# Point mutations in a minibinder against an Acinetobacter surface-adhesin E family protein

The target was a surface-adhesin E family protein from the Acinetobacter calcoaceticus/baumannii complex: MNMKFKLLFLLTLTIFINQSIFANMKVLMHSDEKQDTHVLKNTITQVKSNIKRYWLETRYKEDVEYQNTIVYKKGQYTKELYESNCQQNTYKNLVRIVYNEDNTVQDSFTRTDKEIVVKHVVPESNGEEVQNYVCKN

The starting design was a 94-residue helical minibinder: SMKEKTKSIIEEIKEAMSDDESGAETYIELIKKLLEIAKDNPEYKSDLKSALEIAEVIEDLGDEESDESEEEIAEALSDLRQALFVIKKKYVDN

The two are predicted to dock like this:
């Protein structure tokens, strides 16, 4: 086995190992017939005392309609950046990126400070599960 | 094309929404440009008029300059961004 073949084999092996590591680093928060939502565990950071910043990934298993328009197609997914205040039990969405199934970006938007909405966690919601997880980790 | 012009103007609105120096009068002006593009499409015009109404609420709230209006402005900006997202899906992406 020559040097180039050994290097290619090692490169492919590291790709497989990294894919397994990525699977272990996503934590399932919600799953139903329409969608799966994961926290990207390695993205959880403490920005300030009691303030956590993290990415959520939602993958759509069927078309999602809003106002009679398909806004997400089956196989698309989003990554969303949130900040949670673990003391006040609030959260806010900062960024949404929409990906096609082939991993290309379809759309993205970043909220400015003037457009950020602070929301309180609703008890017994999927949002509460996410909040409790990120605030404990 | 209508799709490319729509996409371009929506991006201009998104940029204006991110610019602290831009106000609702800019959003209103750009949505009116979209209305001219949509002049022969009643459904497109109707969707744009709904977005225009949100932009006009933002303008009215900006004149009040209170802590309570700041939260209402943030919610209206979020609503405008969502409306533009749906319009783009309907008339550009689909």
């Amino acid at each position: 086995m020559n040097m180039k073949f050994k290097l290619l084999f090692l490169l492919t092996l590291t790709i497989f190992i990294n894919q397994s590591i990525f699977a272990n680093m996503k934590v399932l928060m919600h799953s139903d017939e329409k969608q799966d939502t994961h926290v990207l565990k390695n993205t959880i950071t403490q920005v300030k005392s009691n303030i956590k910043r993290y990415w959520l990934e939602t993958r759509y298993k069927e078309d999602v309609e809003y106002q009679n328009t398909i806004v997400y197609k089956k196989g698309q997914y989003t990554k969303e950046l949130y900040e949670s205040n673990c003391q006040q039990n609030t959260y806010k969405n900062l960024v949404r990126i929409v990906y096609n199934e082939d991993n290309t970006v379809q759309d993205s938007f970043t909220r400015t400070d003037k457009e950020i909405v602070v929301k309180h966690v609703v008890p017994e919601s999927n949002g509460e599960e996410v909040q409790n997880y990120v605030c404990k980790n | 094309s209508m799709k490319e012009k729509t996409k371009s103007i929506i991006e201009e609105i998104k940029e204006a929404m991110s610019d602290d120096e831009s106000g609702a009068e800019t959003y209103i002006e750009l949505i009116k440009k979209l209305l001219e593009i949509a002049k022969d499409n009643p459904e497109y015009k109707s969707d744009l008029k709904s977005a225009l109404e949100i932009a006009e609420v933002i303008e009215d709230l900006g004149d009040e300059e209170s802590d309570e209006s700041e939260e209402e402005i943030a919610e209206a900006l979020s609503d405008l961004r969502q409306a533009l997202f749906v319009i783009k899906k309907k008339y550009v992406d689909n």

The site on the target was mostly strand, including Tyr66, Thr69 to Tyr72, Arg96, Val98 and Gln106 to Thr110. Arg111, Ile116 and Val117 lay in loops, and Lys114 and Glu115 in a helical segment. The starting design had no reliably placed binding pose.

All structures and binding outcomes here were computer predictions, not measurements. Each mutation was made in the binder and compared with the baseline, meaning the best design up to that point.

## p.Val86Glu

Val86, in helix 4, had no assignable contacts because the pose was unsettled. The p.Val86Glu variant was predicted to be a weaker binder than the baseline and was dropped. Its pose was also uncertain, so contacts could not explain the loss.

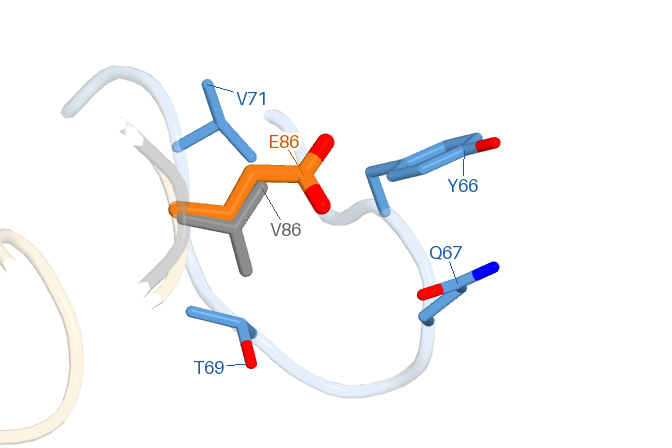
The p.Val86Glu mutation, with the old side chain in gray, the new one in orange, and target Tyr66, Gln67, Thr69 and Val71 in blue. The close-ups each come from a single predicted structure, whose polar contacts are dashed; the text counts only contacts that most of the models share.

## p.Lys89Ala

Lys89, in helix 4, likewise had no defined partner. With p.Lys89Ala in place, the modelled binder outbound the baseline, and the mutation was kept. A pose emerged in which Ala89 rested against target Val71. A methyl group probably suited this hydrophobic spot better than a long, charged side chain.

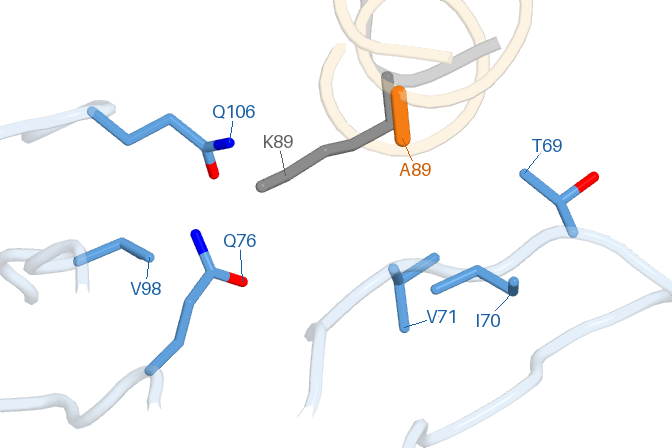
The p.Lys89Ala mutation near target Thr69, Ile70, Val71, Val98 and Gln106.

## p.Ser69Ala

Ser69, in helix 4, made no consistent target contact. The variant was predicted to bind better and became the baseline. Ala69 had no steady partner either. Binder Arg81 came close to target Arg111, a like charge, and binder Lys88 lost a hydrogen bond to the target Gln106 backbone. Neither shift explained the gain, though alanine may have stabilized the helix.

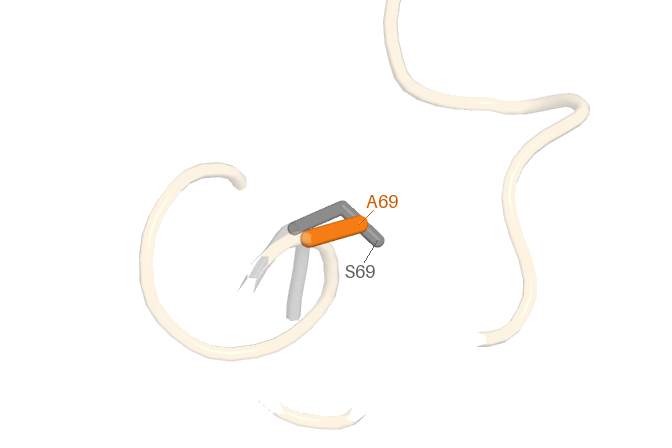
The p.Ser69Ala mutation, with no target residue near enough to draw.

## p.Leu77Gln

Leu77, in helix 4, lay against target Lys114 and Glu115. With glutamine there, predicted binding deteriorated sharply, so leucine stayed. The variant no longer docked reliably. Charged residues have nonpolar stems, and leucine probably covered these better than a polar amide could.

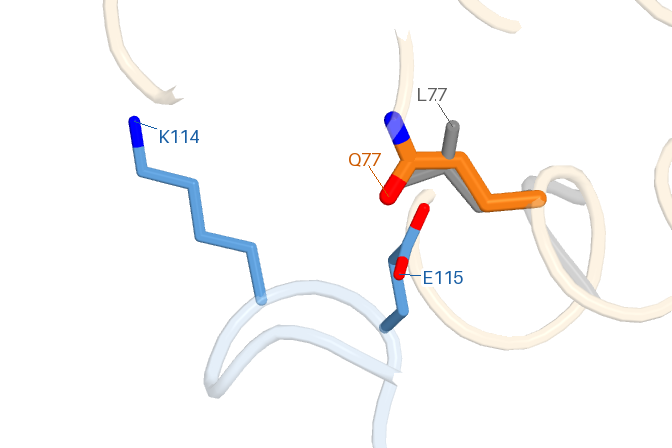
The p.Leu77Gln mutation beside target Lys114 and Glu115.

## p.Lys90Ser

Lys90, in helix 4, leaned on target Thr69. When it became serine, computed binding went down steeply, and the variant was discarded. The pose became uncertain, perhaps because serine was too short to maintain that contact.

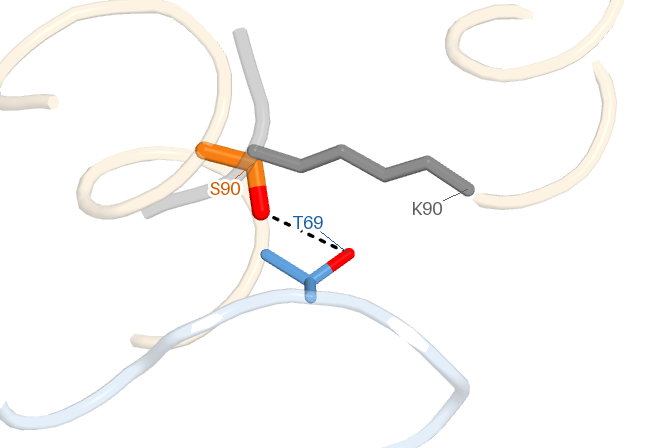
The p.Lys90Ser mutation beside target Thr69.

## p.Ser78Asn

Ser78, in helix 4, hydrogen-bonded to target Arg111. The predicted effect of p.Ser78Asn was strongly favorable, and it was carried forward. Asn78 kept that bond and added one to the target Glu115 backbone, so the longer amide apparently bridged both partners. Binder Arg81 also moved away from target Arg111, possibly easing repulsion, while binder Glu75 lost contact with target Val117.

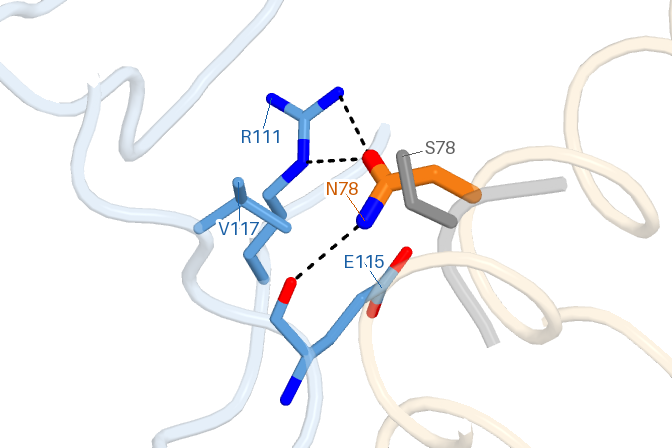
The p.Ser78Asn mutation with target Arg111, Glu115 and Val117.

## p.Lys14Arg

Lys14, in helix 1, formed a salt bridge with target Asp107 and a hydrogen bond to the target Ser108 backbone. The variant was about the same as the baseline in predicted binding and was not adopted. Arg14 kept only the salt bridge, and binder Asn78 lost its backbone bond. New contacts may have compensated: binder Asn78, Gln82 and Phe85 reached target Val117, Arg96 and Phe109, respectively.

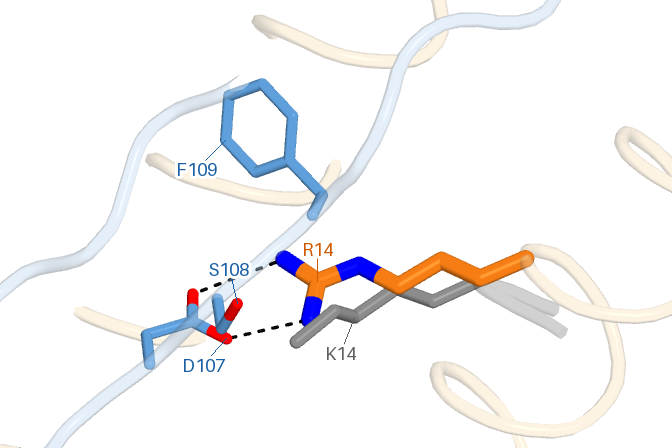
The p.Lys14Arg mutation with target Asp107, Ser108 and Phe109.

## p.Lys90Leu

Binder Lys90 still rested on target Thr69. With p.Lys90Leu in place, the binder was expected to underperform the baseline by a wide margin, so lysine remained. No dependable pose survived. Since serine and leucine both fared badly, lysine's reach or charge probably mattered more than bulk alone.

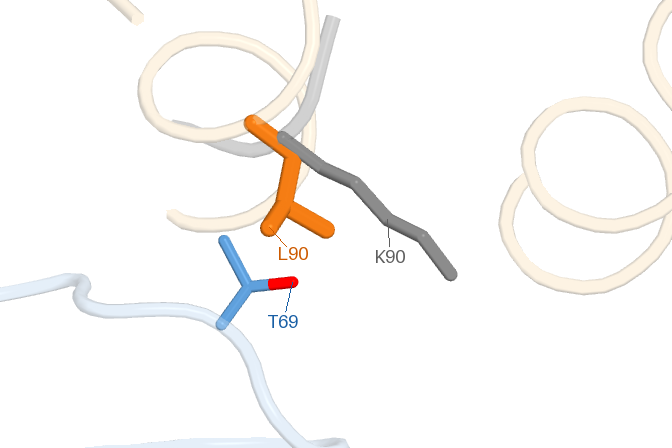
The p.Lys90Leu mutation beside target Thr69.

## p.Ala74Arg

Ala74, in helix 4, sat against target Glu115. The variant was predicted to bind far worse and was rejected. Yet Arg74 touched target Lys114, Glu115 and Val117 and hydrogen-bonded to the Ile116 backbone, while binder Asn94 bonded to target Lys73. These contacts did not explain the loss, though fitting a large cation beside target Lys114 may have been costly.

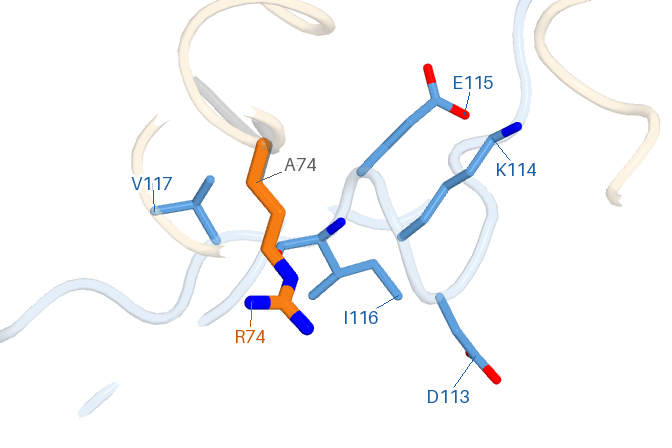
The p.Ala74Arg mutation alongside target Asp113 through Val117.

## p.Arg81His

Arg81, in helix 4, contacted target Phe109 and Glu115, forming a salt bridge with the latter. Relative to the baseline, modelled binding improved, and p.Arg81His was kept. His81 stayed against Phe109 and hydrogen-bonded to Glu115, suggesting that a compact polar ring served both partners. The binder's Met17 backbone also bonded to target Lys114, and binder Glu75 regained target Val117.

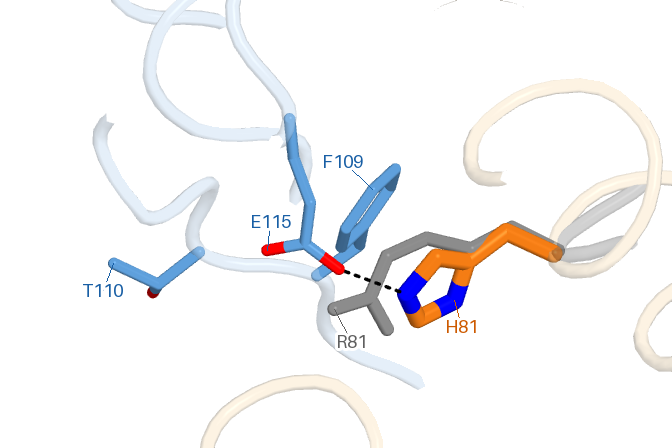
The p.Arg81His mutation with target Phe109, Thr110 and Glu115.

## p.Asp93Leu

Asp93, near the end of helix 4, only grazed target Lys73 and Gln106. When it became leucine, predicted binding went up, giving a new baseline. Leu93 settled against Gln106, probably offering more nonpolar surface and a better helix former than aspartate.

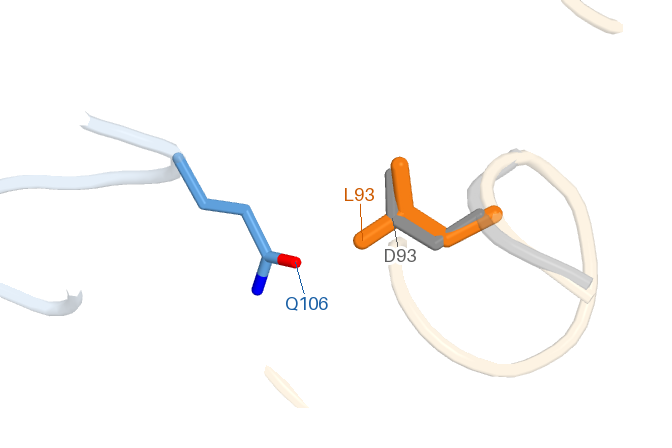
The p.Asp93Leu mutation beside target Gln106.

## p.His81Met

Binder His81 touched target Phe109 and hydrogen-bonded to target Glu115. The computed effect of p.His81Met was unfavorable, so histidine stayed. Met81 lay against Glu115 without the hydrogen bond or the Phe109 contact, which plausibly explained the decline. Among other shifts, binder Lys14 and Phe85 picked up target Phe109 but lost target Ser108 and Val98, respectively.

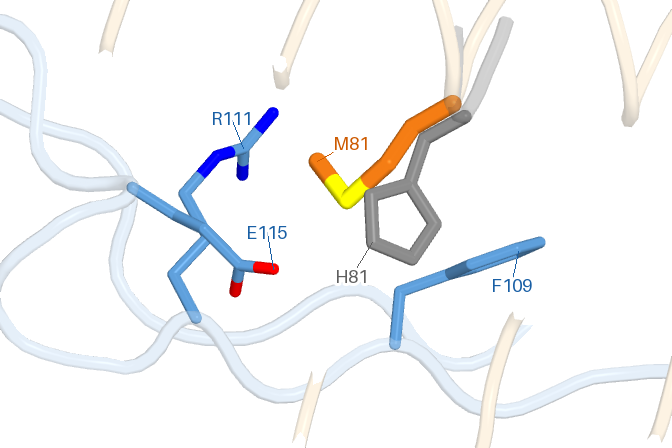
The p.His81Met mutation with target Phe109, Arg111 and Glu115.

## p.Asn78Asp

Binder Asn78 bridged target Arg111 and the Glu115 backbone. The variant was a much weaker binder in the prediction and was set aside. Asp78 formed a salt bridge with Arg111 and touched target Val117, but the backbone bond vanished, probably because aspartate lacks asparagine's side-chain donor. Despite some gains elsewhere, binder Lys14, Ala74 and Phe85 also lost contacts.

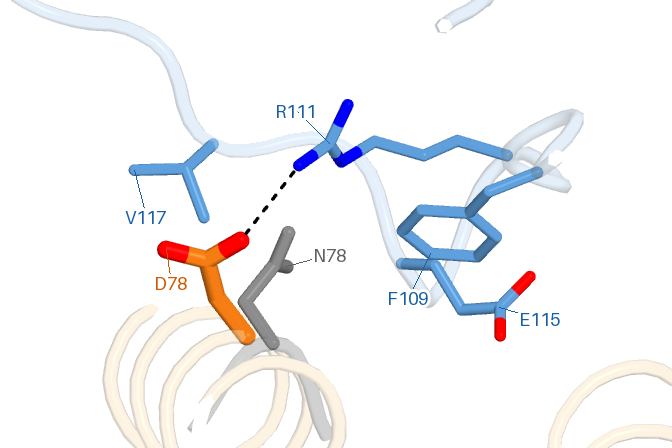
The p.Asn78Asp mutation with target Phe109, Arg111, Glu115 and Val117.

## p.Met17Lys

Met17, in helix 1, brushed target Lys114 and Glu115. With p.Met17Lys in place, the modelled binder underperformed the baseline, and methionine was retained. Lys17 gained a salt bridge with Glu115, as did binder Lys88 with target Asp107. The contacts left the decline unexplained, although exposed salt bridges often barely repay the cost of shedding water.

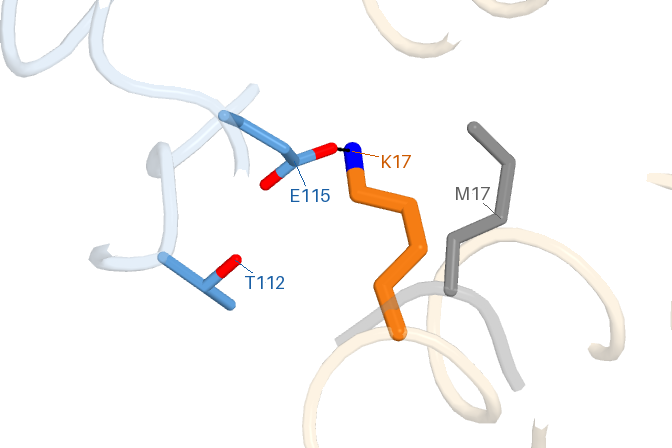
The p.Met17Lys mutation with target Thr112 and Glu115.

## p.Lys14Met

Binder Lys14 still engaged target Asp107 and the Ser108 backbone. The variant was computed to bind far worse and was dropped. Met14 found no steady partner, and binder Phe85 lost target Val98. Given that arginine had been tolerated, positive charge seemed to be the main requirement here.

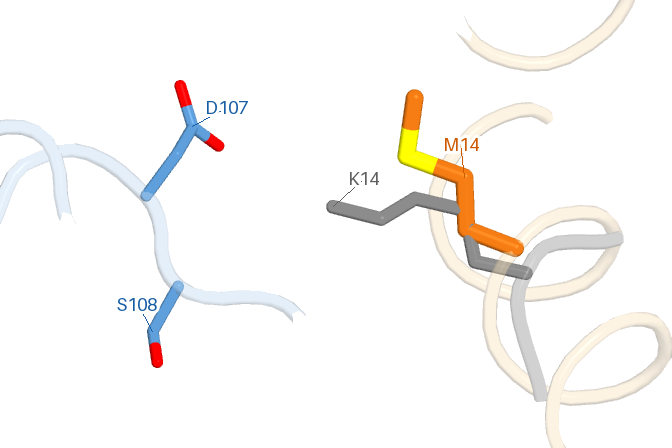
The p.Lys14Met mutation with target Asp107 and Ser108.

## p.Val86Ser

In this baseline, binder Val86 nestled against target Tyr66 and Thr69. With serine there, predicted binding deteriorated severely, so valine stayed. The complex lost its defined pose. Together with the earlier glutamate result, this suggested a need for a nonpolar side chain.

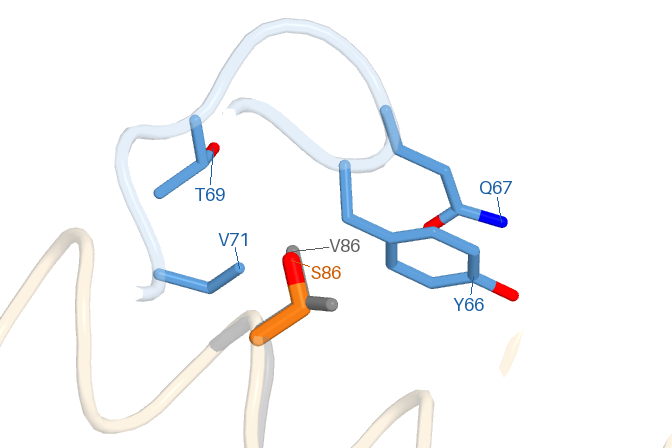
The p.Val86Ser mutation with target Tyr66, Gln67, Thr69 and Val71.

## p.Ser69Ala/p.Ser78Asn/p.Arg81His/p.Lys89Ala/p.Asp93Leu

The best design combined these mutations, had a confidently modelled interface and was predicted to bind far better than the start: SMKEKTKSIIEEIKEAMSDDESGAETYIELIKKLLEIAKDNPEYKSDLKSALEIAEVIEDLGDEESDEAEEEIAEALNDLHQALFVIKAKYVLN

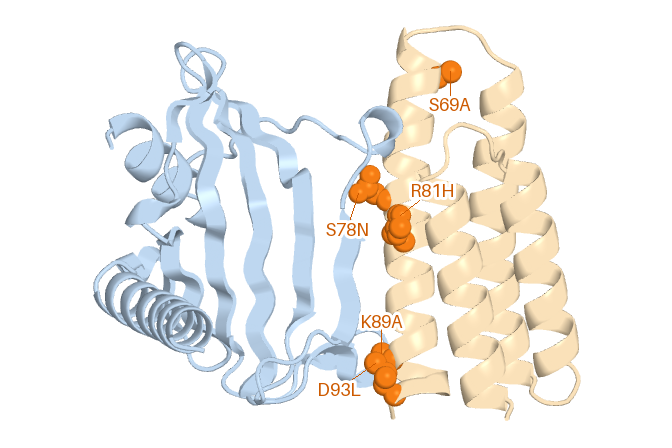
The final complex, with the target in pale blue, the binder in pale orange and the mutated side chains as orange spheres.

## What the predictions favored

Binder helix 4 carried most of the interface. Against the target's strands, the predictions favored nonpolar side chains: Val86 on Tyr66 and Thr69, a small Ala89 on Val71, and Leu93 on Gln106. Beside target Thr69, however, they preferred Lys90 to serine or leucine. Binder Phe85 covered target Val71, Tyr72, Val98 and Asp107, and binder Lys88 again bonded to the Gln106 backbone, but neither position was varied.

Around target Phe109, Arg111, Lys114 and Glu115, the predictions favored a small Ala74, a hydrophobic Leu77, and compact hydrogen-bonding side chains in Asn78 and His81. Helix 1 did best with a positive charge at position 14, facing target Asp107. Away from the interface, alanine beat serine at binder position 69.

The binder changes to avoid, by these predictions, were polar replacements at 77 and 86, arginine at 74, aspartate at 78, methionine at 14 or 81, and lysine at 17. An extra contact or salt bridge did not by itself mean better predicted binding.